Nanobody designs against acyl-ACP--UDP-N-acetylglucosamine O-acyltransferase

Target sequence: MADIHPTAIVSSEAKIAPDVVIGAYAIVEGSVEIGAGSRLESHSIVKEGARLGEGVTIGNFAVISGLPQDLSFDASTPTIARIGKGTTVREGVTVNRATKEGKETVVGEDCFLMAEAHVGHDCQVGSNVVIGNSSLLGGHVFVGDRTFIGGGAAVHQFCRVGEGVMFGGQSTTTMDVAPFTMFAERNALFGLNLVGLRRRGFSRDTIAMLQRCYRSVFMGTGNVRRLAEELLAGEYGEREETRRFLEFFAGGSRGFAKPGRGA

Starting nanobody (numbered sequentially, not by an antibody scheme): DVQLVESGGGLVQPGGSLRLSCAASGFLDIGYEQGWFRQAPGKEREFIGSIRLFTGATFYAVSEKGRFTISRDNSKNTLYLQMNSLRPEDTAVYYCAAYLLGSAEDDDYWGQGTLVTVSS

Co-folded model of the target and the binder:
């Protein structure tokens, strides 16, 4: 049975699994699903359209599935905000639901959203992502798996941050950020995220191939999309890690952050 | 200051099991990850797996998945590595490490290592 504090306001339409704990003064609206073992801290708000996986923690004063900050959004539109299994959401975090019927804002599994972070409408955040304190994701942002976003950072709407990125605190991007890189300041790369790659057990050979891809794409003559496409046709397209790096350049609409001065 | 001490190594026959422990003295911040690594004679140190303290999420090297299990007892500030179906090629010195996500490698904490020998 769920353990619901008497002061909580929980819609009878909410689907709440066993072993859920709902703290004092929490609010759970209708059209909400909460997976087994999840915990809603006191004063948390889980609004219509929320889908919480198993073992999710929603911190004090967090608001999940709030309305998109899009003036044209019709509040009656049935859209979703999904929080994957094992994700921890700290105090004051806001996650907006999607803007189109049947669409979802997604935060994946085992993420850690630090205090006062914001996930805008229609974001697609992968698994094992850390979003630092007060960092802001605009609408329609993509964040790949295992990316670390430092505190006070900002990602402009429609940008893609690839997997395994080290995104520096108090940094801002208005452009897409390639996987496995270090990003800092404004729209600047500072090489591969070598520390992260080694801690993940990437072999020396794999890292060397990624470094060659990085140099060929960013320091070669011509357009980064075309250079990546050419590399994909060769040996780098055959290895999973370099293929994932290179395929990133086939998408997106924001252009790509490039090596900064002194990088 | 954090100190890491591994224990539980020893001689074990092929096919056997062994559990290694890594006791931490001092407190690890919520942002830490702890991992197991090993180094066989003449080889580079290799990653085995890790656990994130704040989510409990575990990660394993592809080759070790299924035979090794990482767990942590937060009340004892102790990290464990359960190794099953051991093979002679698992012979190595096993190290535990703790590192803050996003930090440089020279800020990592390492134990002294514990020797595991798999031999008939």

All structures and binding outcomes here are computed predictions, not measurements.

1. In the starting design, the first baseline, Tyr99 of the binder's CDR3 loop rests against target Arg199. What does the replacement Y99S do?

Result: The design ranks far lower, and no reliable bound structure emerges. Serine keeps a hydroxyl but lacks the ring, which probably gives the arginine a broad surface to lie against.

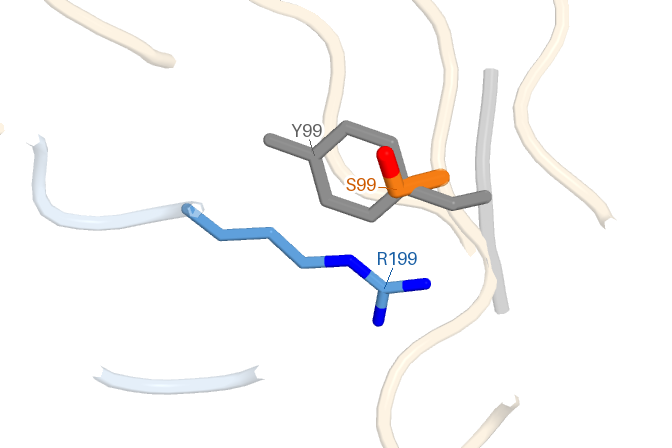
Y99S beside target Arg199, with the old side chain in gray, the new one in orange and the target residue in blue. Only one of the repeated predictions is pictured each time, with dashes for its possible hydrogen bonds; the description keeps to bonds found in a majority of the models.

2. How does the design fare with Y99I, which puts a branched hydrocarbon in place of the same tyrosine beside target Arg199?

Result: It is predicted to bind far worse, and its placement is uncertain. Hydrophobicity alone seems a poor substitute for a flat aromatic face.

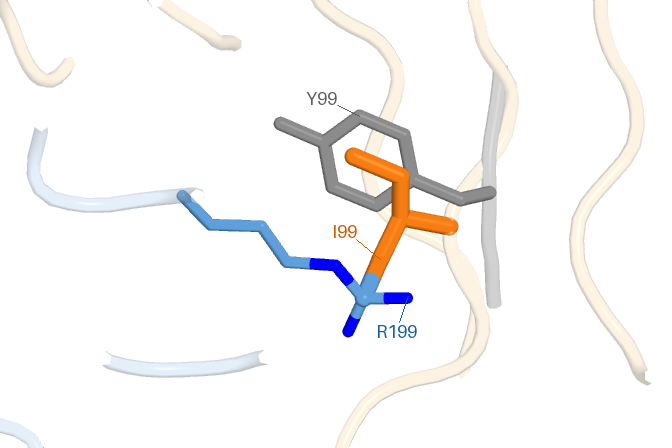
Y99I, shown with target Arg199.

3. Binder Leu101, also in CDR3, lies against target Phe148. What follows from L101Y?

Result: A much weaker binder is expected. The complex is too uncertain to reveal new contacts, but tyrosine's larger, rigid side chain may fit badly where leucine sits.

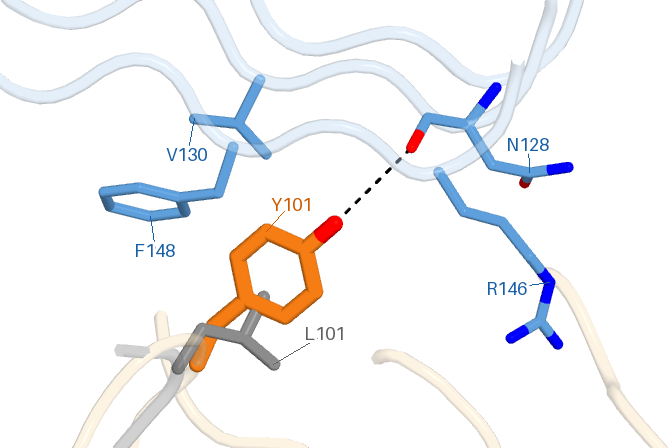
L101Y among target Asn128, Val130, Arg146 and Phe148.

4. Arg52 in the binder's CDR2 hydrogen-bonds to the backbone of target Asn128, close to the like charge of target Arg146. How does R52W compare?

Result: It ranks far below the baseline, with no dependable binding position. Losing the hydrogen bond may cost more than any relief from charge repulsion gains.

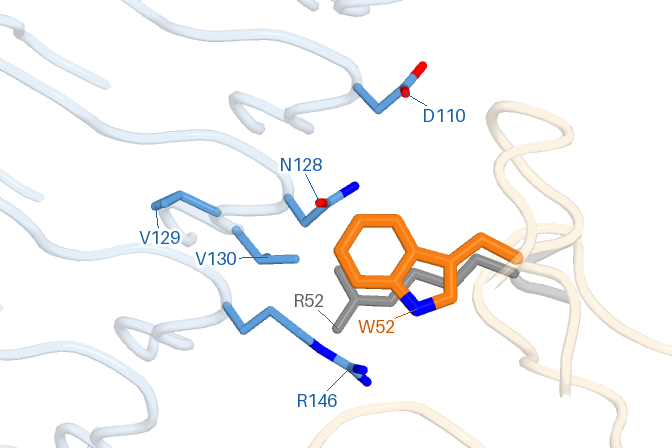
R52W with target Asp110, Asn128, Val129, Val130 and Arg146.

5. What happens when Y99R exchanges the binder's ring against target Arg199 for another arginine?

Result: Predicted binding is far worse, and the binder cannot be placed with confidence. Arginines can stack, but here the missing ring, perhaps compounded by repulsion, seems to matter more.

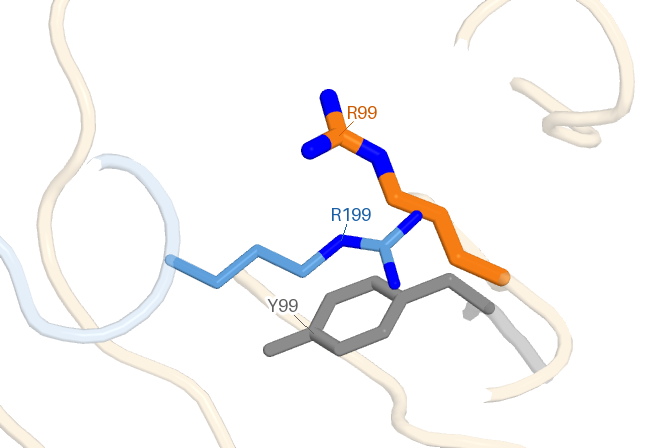
Y99R next to target Arg199.

6. Binder Phe59, in CDR2, sits against target Asn128 and Arg146. What is the effect of F59Q?

Result: The design is expected to be a much weaker binder, and its contacts are unresolved. Flexible, polar glutamine probably cannot reproduce the phenyl ring's fit against these side chains.

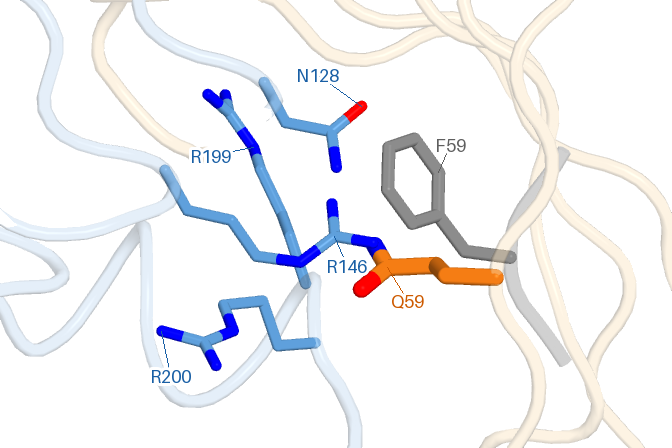
F59Q with target Asn128, Arg146, Arg199 and Arg200.

7. Asp108 in the binder's CDR3 forms a salt bridge with target Arg199. Where does D108I rank?

Result: It ranks far lower and yields no trustworthy complex. Isoleucine cannot pair with a positive charge, so the lost salt bridge is the likely cause.

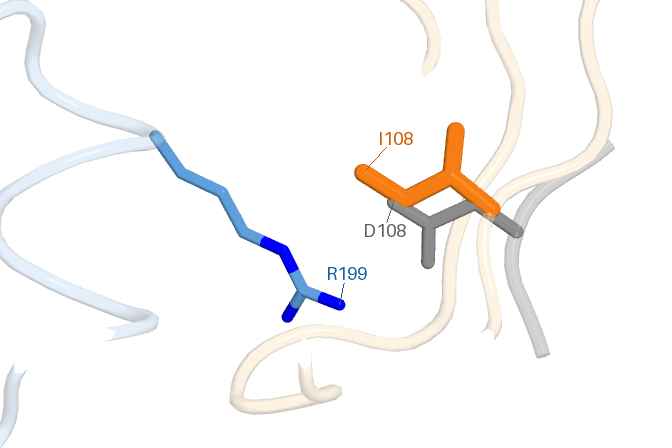
D108I near target Arg199, with the variant laid onto the earlier design's pose.

8. Binder Leu100, in CDR3, only grazes target Arg199. What does L100K do?

Result: This design is predicted to bind better and becomes the baseline. Lys100 makes equally marginal contact with that arginine, so the contacts do not explain the gain.

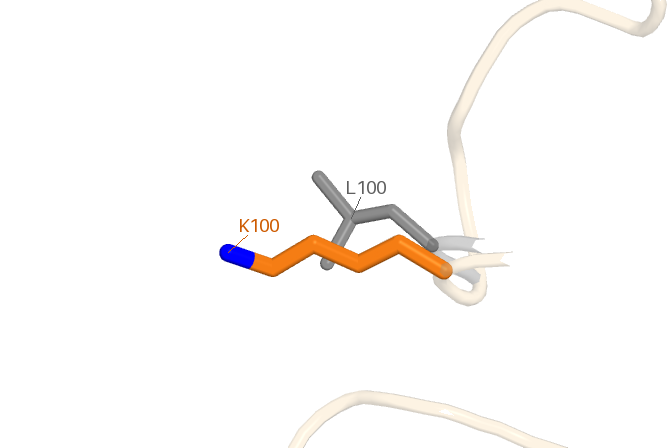
L100K, with no target residue close enough to be drawn.

9. With Lys100 carried forward, binder Tyr99 still rests on target Arg199. How does Y99D, which introduces a negative charge, fare?

Result: It ranks far lower, and the bound arrangement is uncertain. An opposite charge on a short side chain apparently cannot make up for the ring.

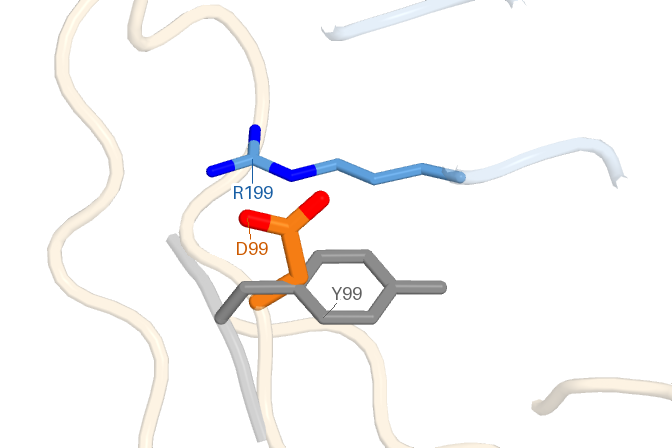
Y99D near target Arg199, with the variant superimposed on the earlier design's pose.

10. Glu105 in the binder's CDR3 touches target Val195 and forms a salt bridge with target Arg198. What comes of E105F?

Result: A stronger binder is expected, and Phe105 joins Lys100 in the baseline. The glutamate's contacts give way to a hydrogen bond from the Phe105 backbone to target Arg199. Binder Asp107 gains a salt bridge to that arginine, while the binder's Ser103 side chain and Ala104 backbone lose their hydrogen bonds to it. The benefit may come from the loop settling differently, since no packing by the new ring is evident.

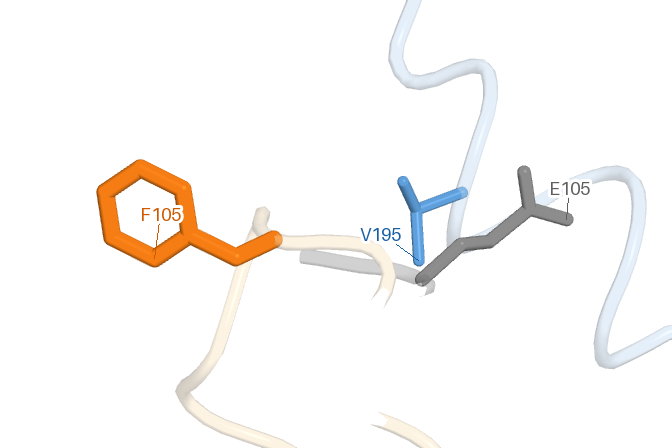
E105F near target Val195, with the old binder laid onto the new pose.

11. Binder Leu101 contacts target Phe148 in this baseline too. How does L101F compare?

Result: It is predicted to bind far worse. Phe101 touches target Phe148 and Val130, while binder Phe54 leaves target Val130 and meets target Thr88. As with tyrosine, a ring here may be too bulky, in this case seemingly displacing a neighbor.

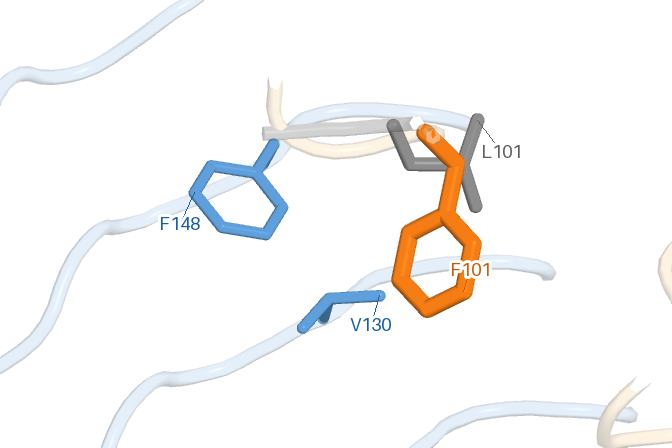
L101F with target Val130 and Phe148.

12. Now that the binder carries Lys100 and Phe105, what does Y99R do in place of the tyrosine against target Arg199?

Result: Once more the design ranks far lower and has no reliable placement. The apparent need for the ring survives the changes elsewhere in CDR3.

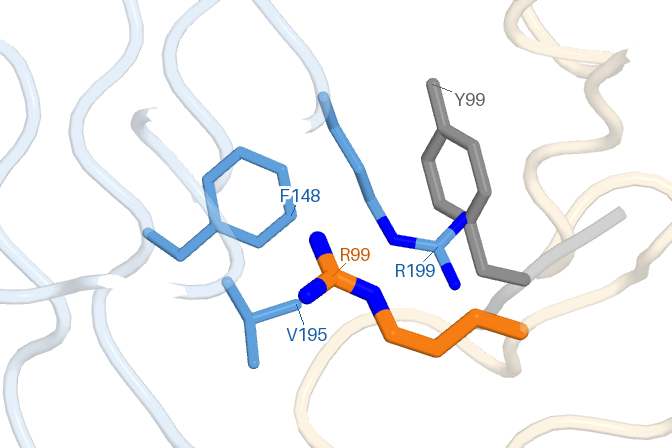
Y99R with target Phe148, Val195 and Arg199.

13. F59Y adds a hydroxyl to the binder ring that lies against target Asn128 and Arg146. What is the outcome?

Result: The design is expected to be a far weaker binder. Tyr59 keeps the contact with target Arg146 but loses target Asn128, against which binder Arg52 now packs. Together with F59Q, this suggests that the position tolerates polar groups poorly.

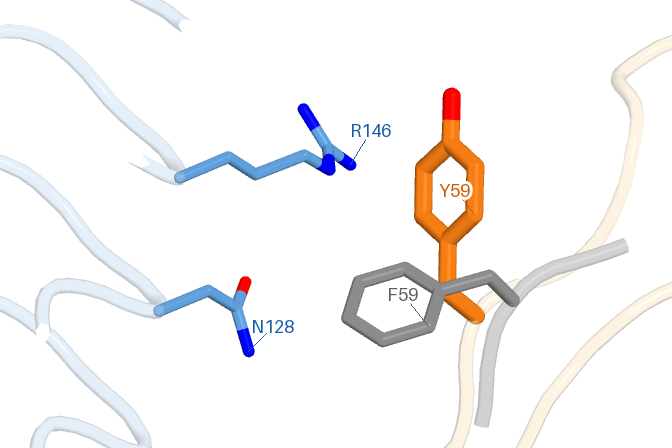
F59Y beside target Asn128 and Arg146.

14. Gly102 in the binder's CDR3 just brushes target Phe148 and Met166. What happens with G102W?

Result: The design ranks about the same, and the baseline keeps glycine. Trp102 lies against target Phe148, but binder Leu101 loses its contact with that residue, so one interaction probably just replaces another.

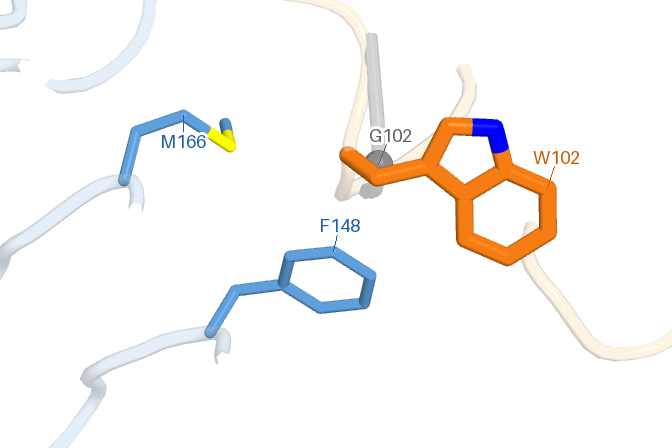
G102W with target Phe148 and Met166.

15. Y99E replaces the binder tyrosine at target Arg199 with an acid longer than aspartate. How does it fare?

Result: Predicted binding is much worse, with no well-defined complex. Even with more reach, a carboxylate appears unable to stand in for aromatic packing.

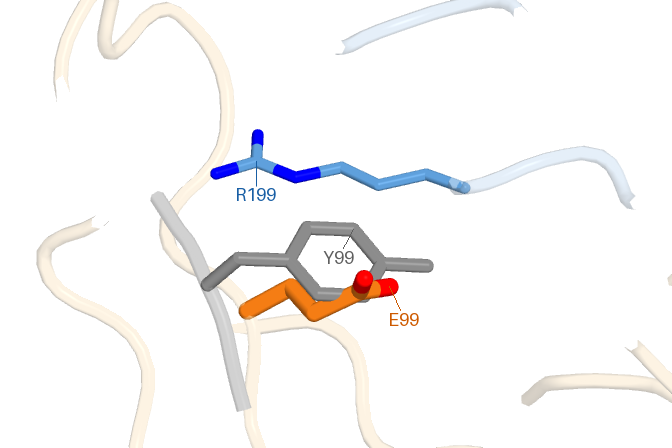
Y99E beside target Arg199.

16. Binder Arg52 hydrogen-bonds to the target's Asn128 backbone and lies near target Arg146. What does R52H do?

Result: It ranks far below the baseline, and its position on the target is unclear. Histidine, like tryptophan, may lack the reach and flexibility to make that bond.

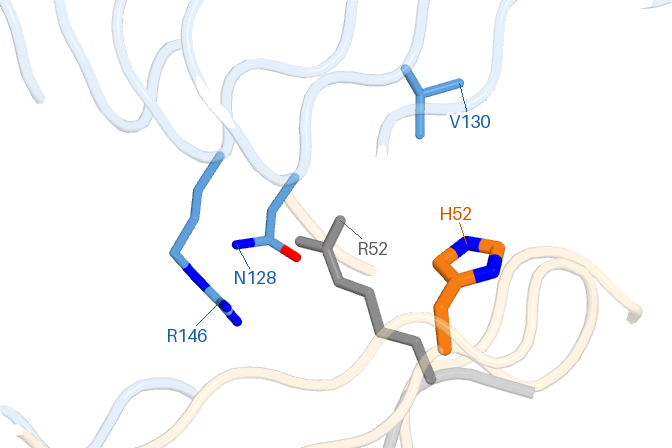
R52H with target Asn128, Val130 and Arg146.

17. Phe54 in the binder's CDR2 rests against target Phe112 and Val130. How does F54I compare?

Result: It is predicted to bind better and becomes the baseline. Ile54 touches target Phe112 but not Val130. A smaller hydrophobic side chain may fit more comfortably, though the contacts alone do not explain the gain.

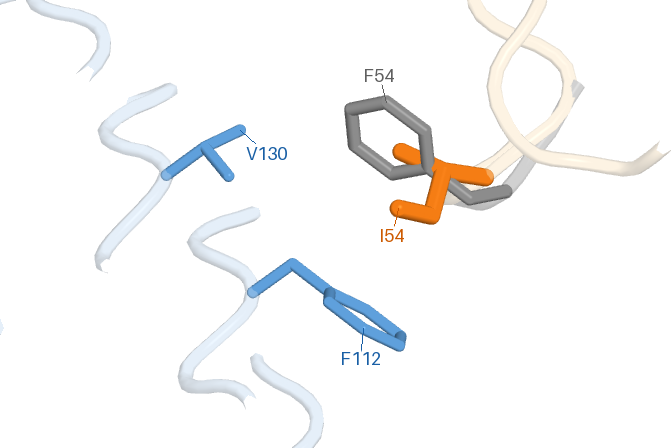
F54I with target Phe112 and Val130.

The best design overall carries L100K, E105F and F54I. It ranks far higher than the start, and its interface is predicted with confidence.

Final sequence: DVQLVESGGGLVQPGGSLRLSCAASGFLDIGYEQGWFRQAPGKEREFIGSIRLITGATFYAVSEKGRFTISRDNSKNTLYLQMNSLRPEDTAVYYCAAYKLGSAFDDDYWGQGTLVTVSS

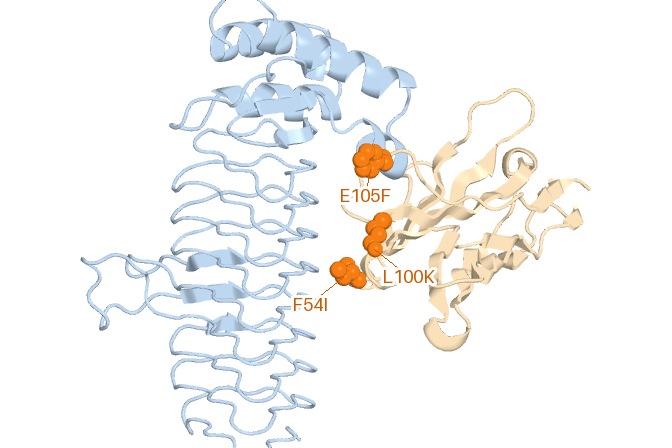
The whole final complex, with the target in pale blue, the binder in pale orange and the side chains that differ from the start as orange spheres.

The predictions favor a binder whose CDR3 surrounds target Arg199, with a tyrosine ring at 99, aspartates at 107 and 108, and backbone hydrogen bonds from Ser103 and Phe105. They also prefer lysine to leucine at binder position 100, and leucine at 101 against target Phe148. In CDR2, they favor arginine at 52 for the target's Asn128 backbone, isoleucine at 54 against target Phe112, and phenylalanine at 59 against target Asn128 and Arg146. In the framework, binder Glu44 pairs with target Arg204 and binder Phe47 rests on target Arg200 and Gly201, though no replacement tests either.

The changes to avoid in the binder, according to these predictions, are small, aliphatic or charged residues at 99, aromatic rings at 52 or 101, polar groups at 59, and a hydrophobic residue in place of the acid at 108.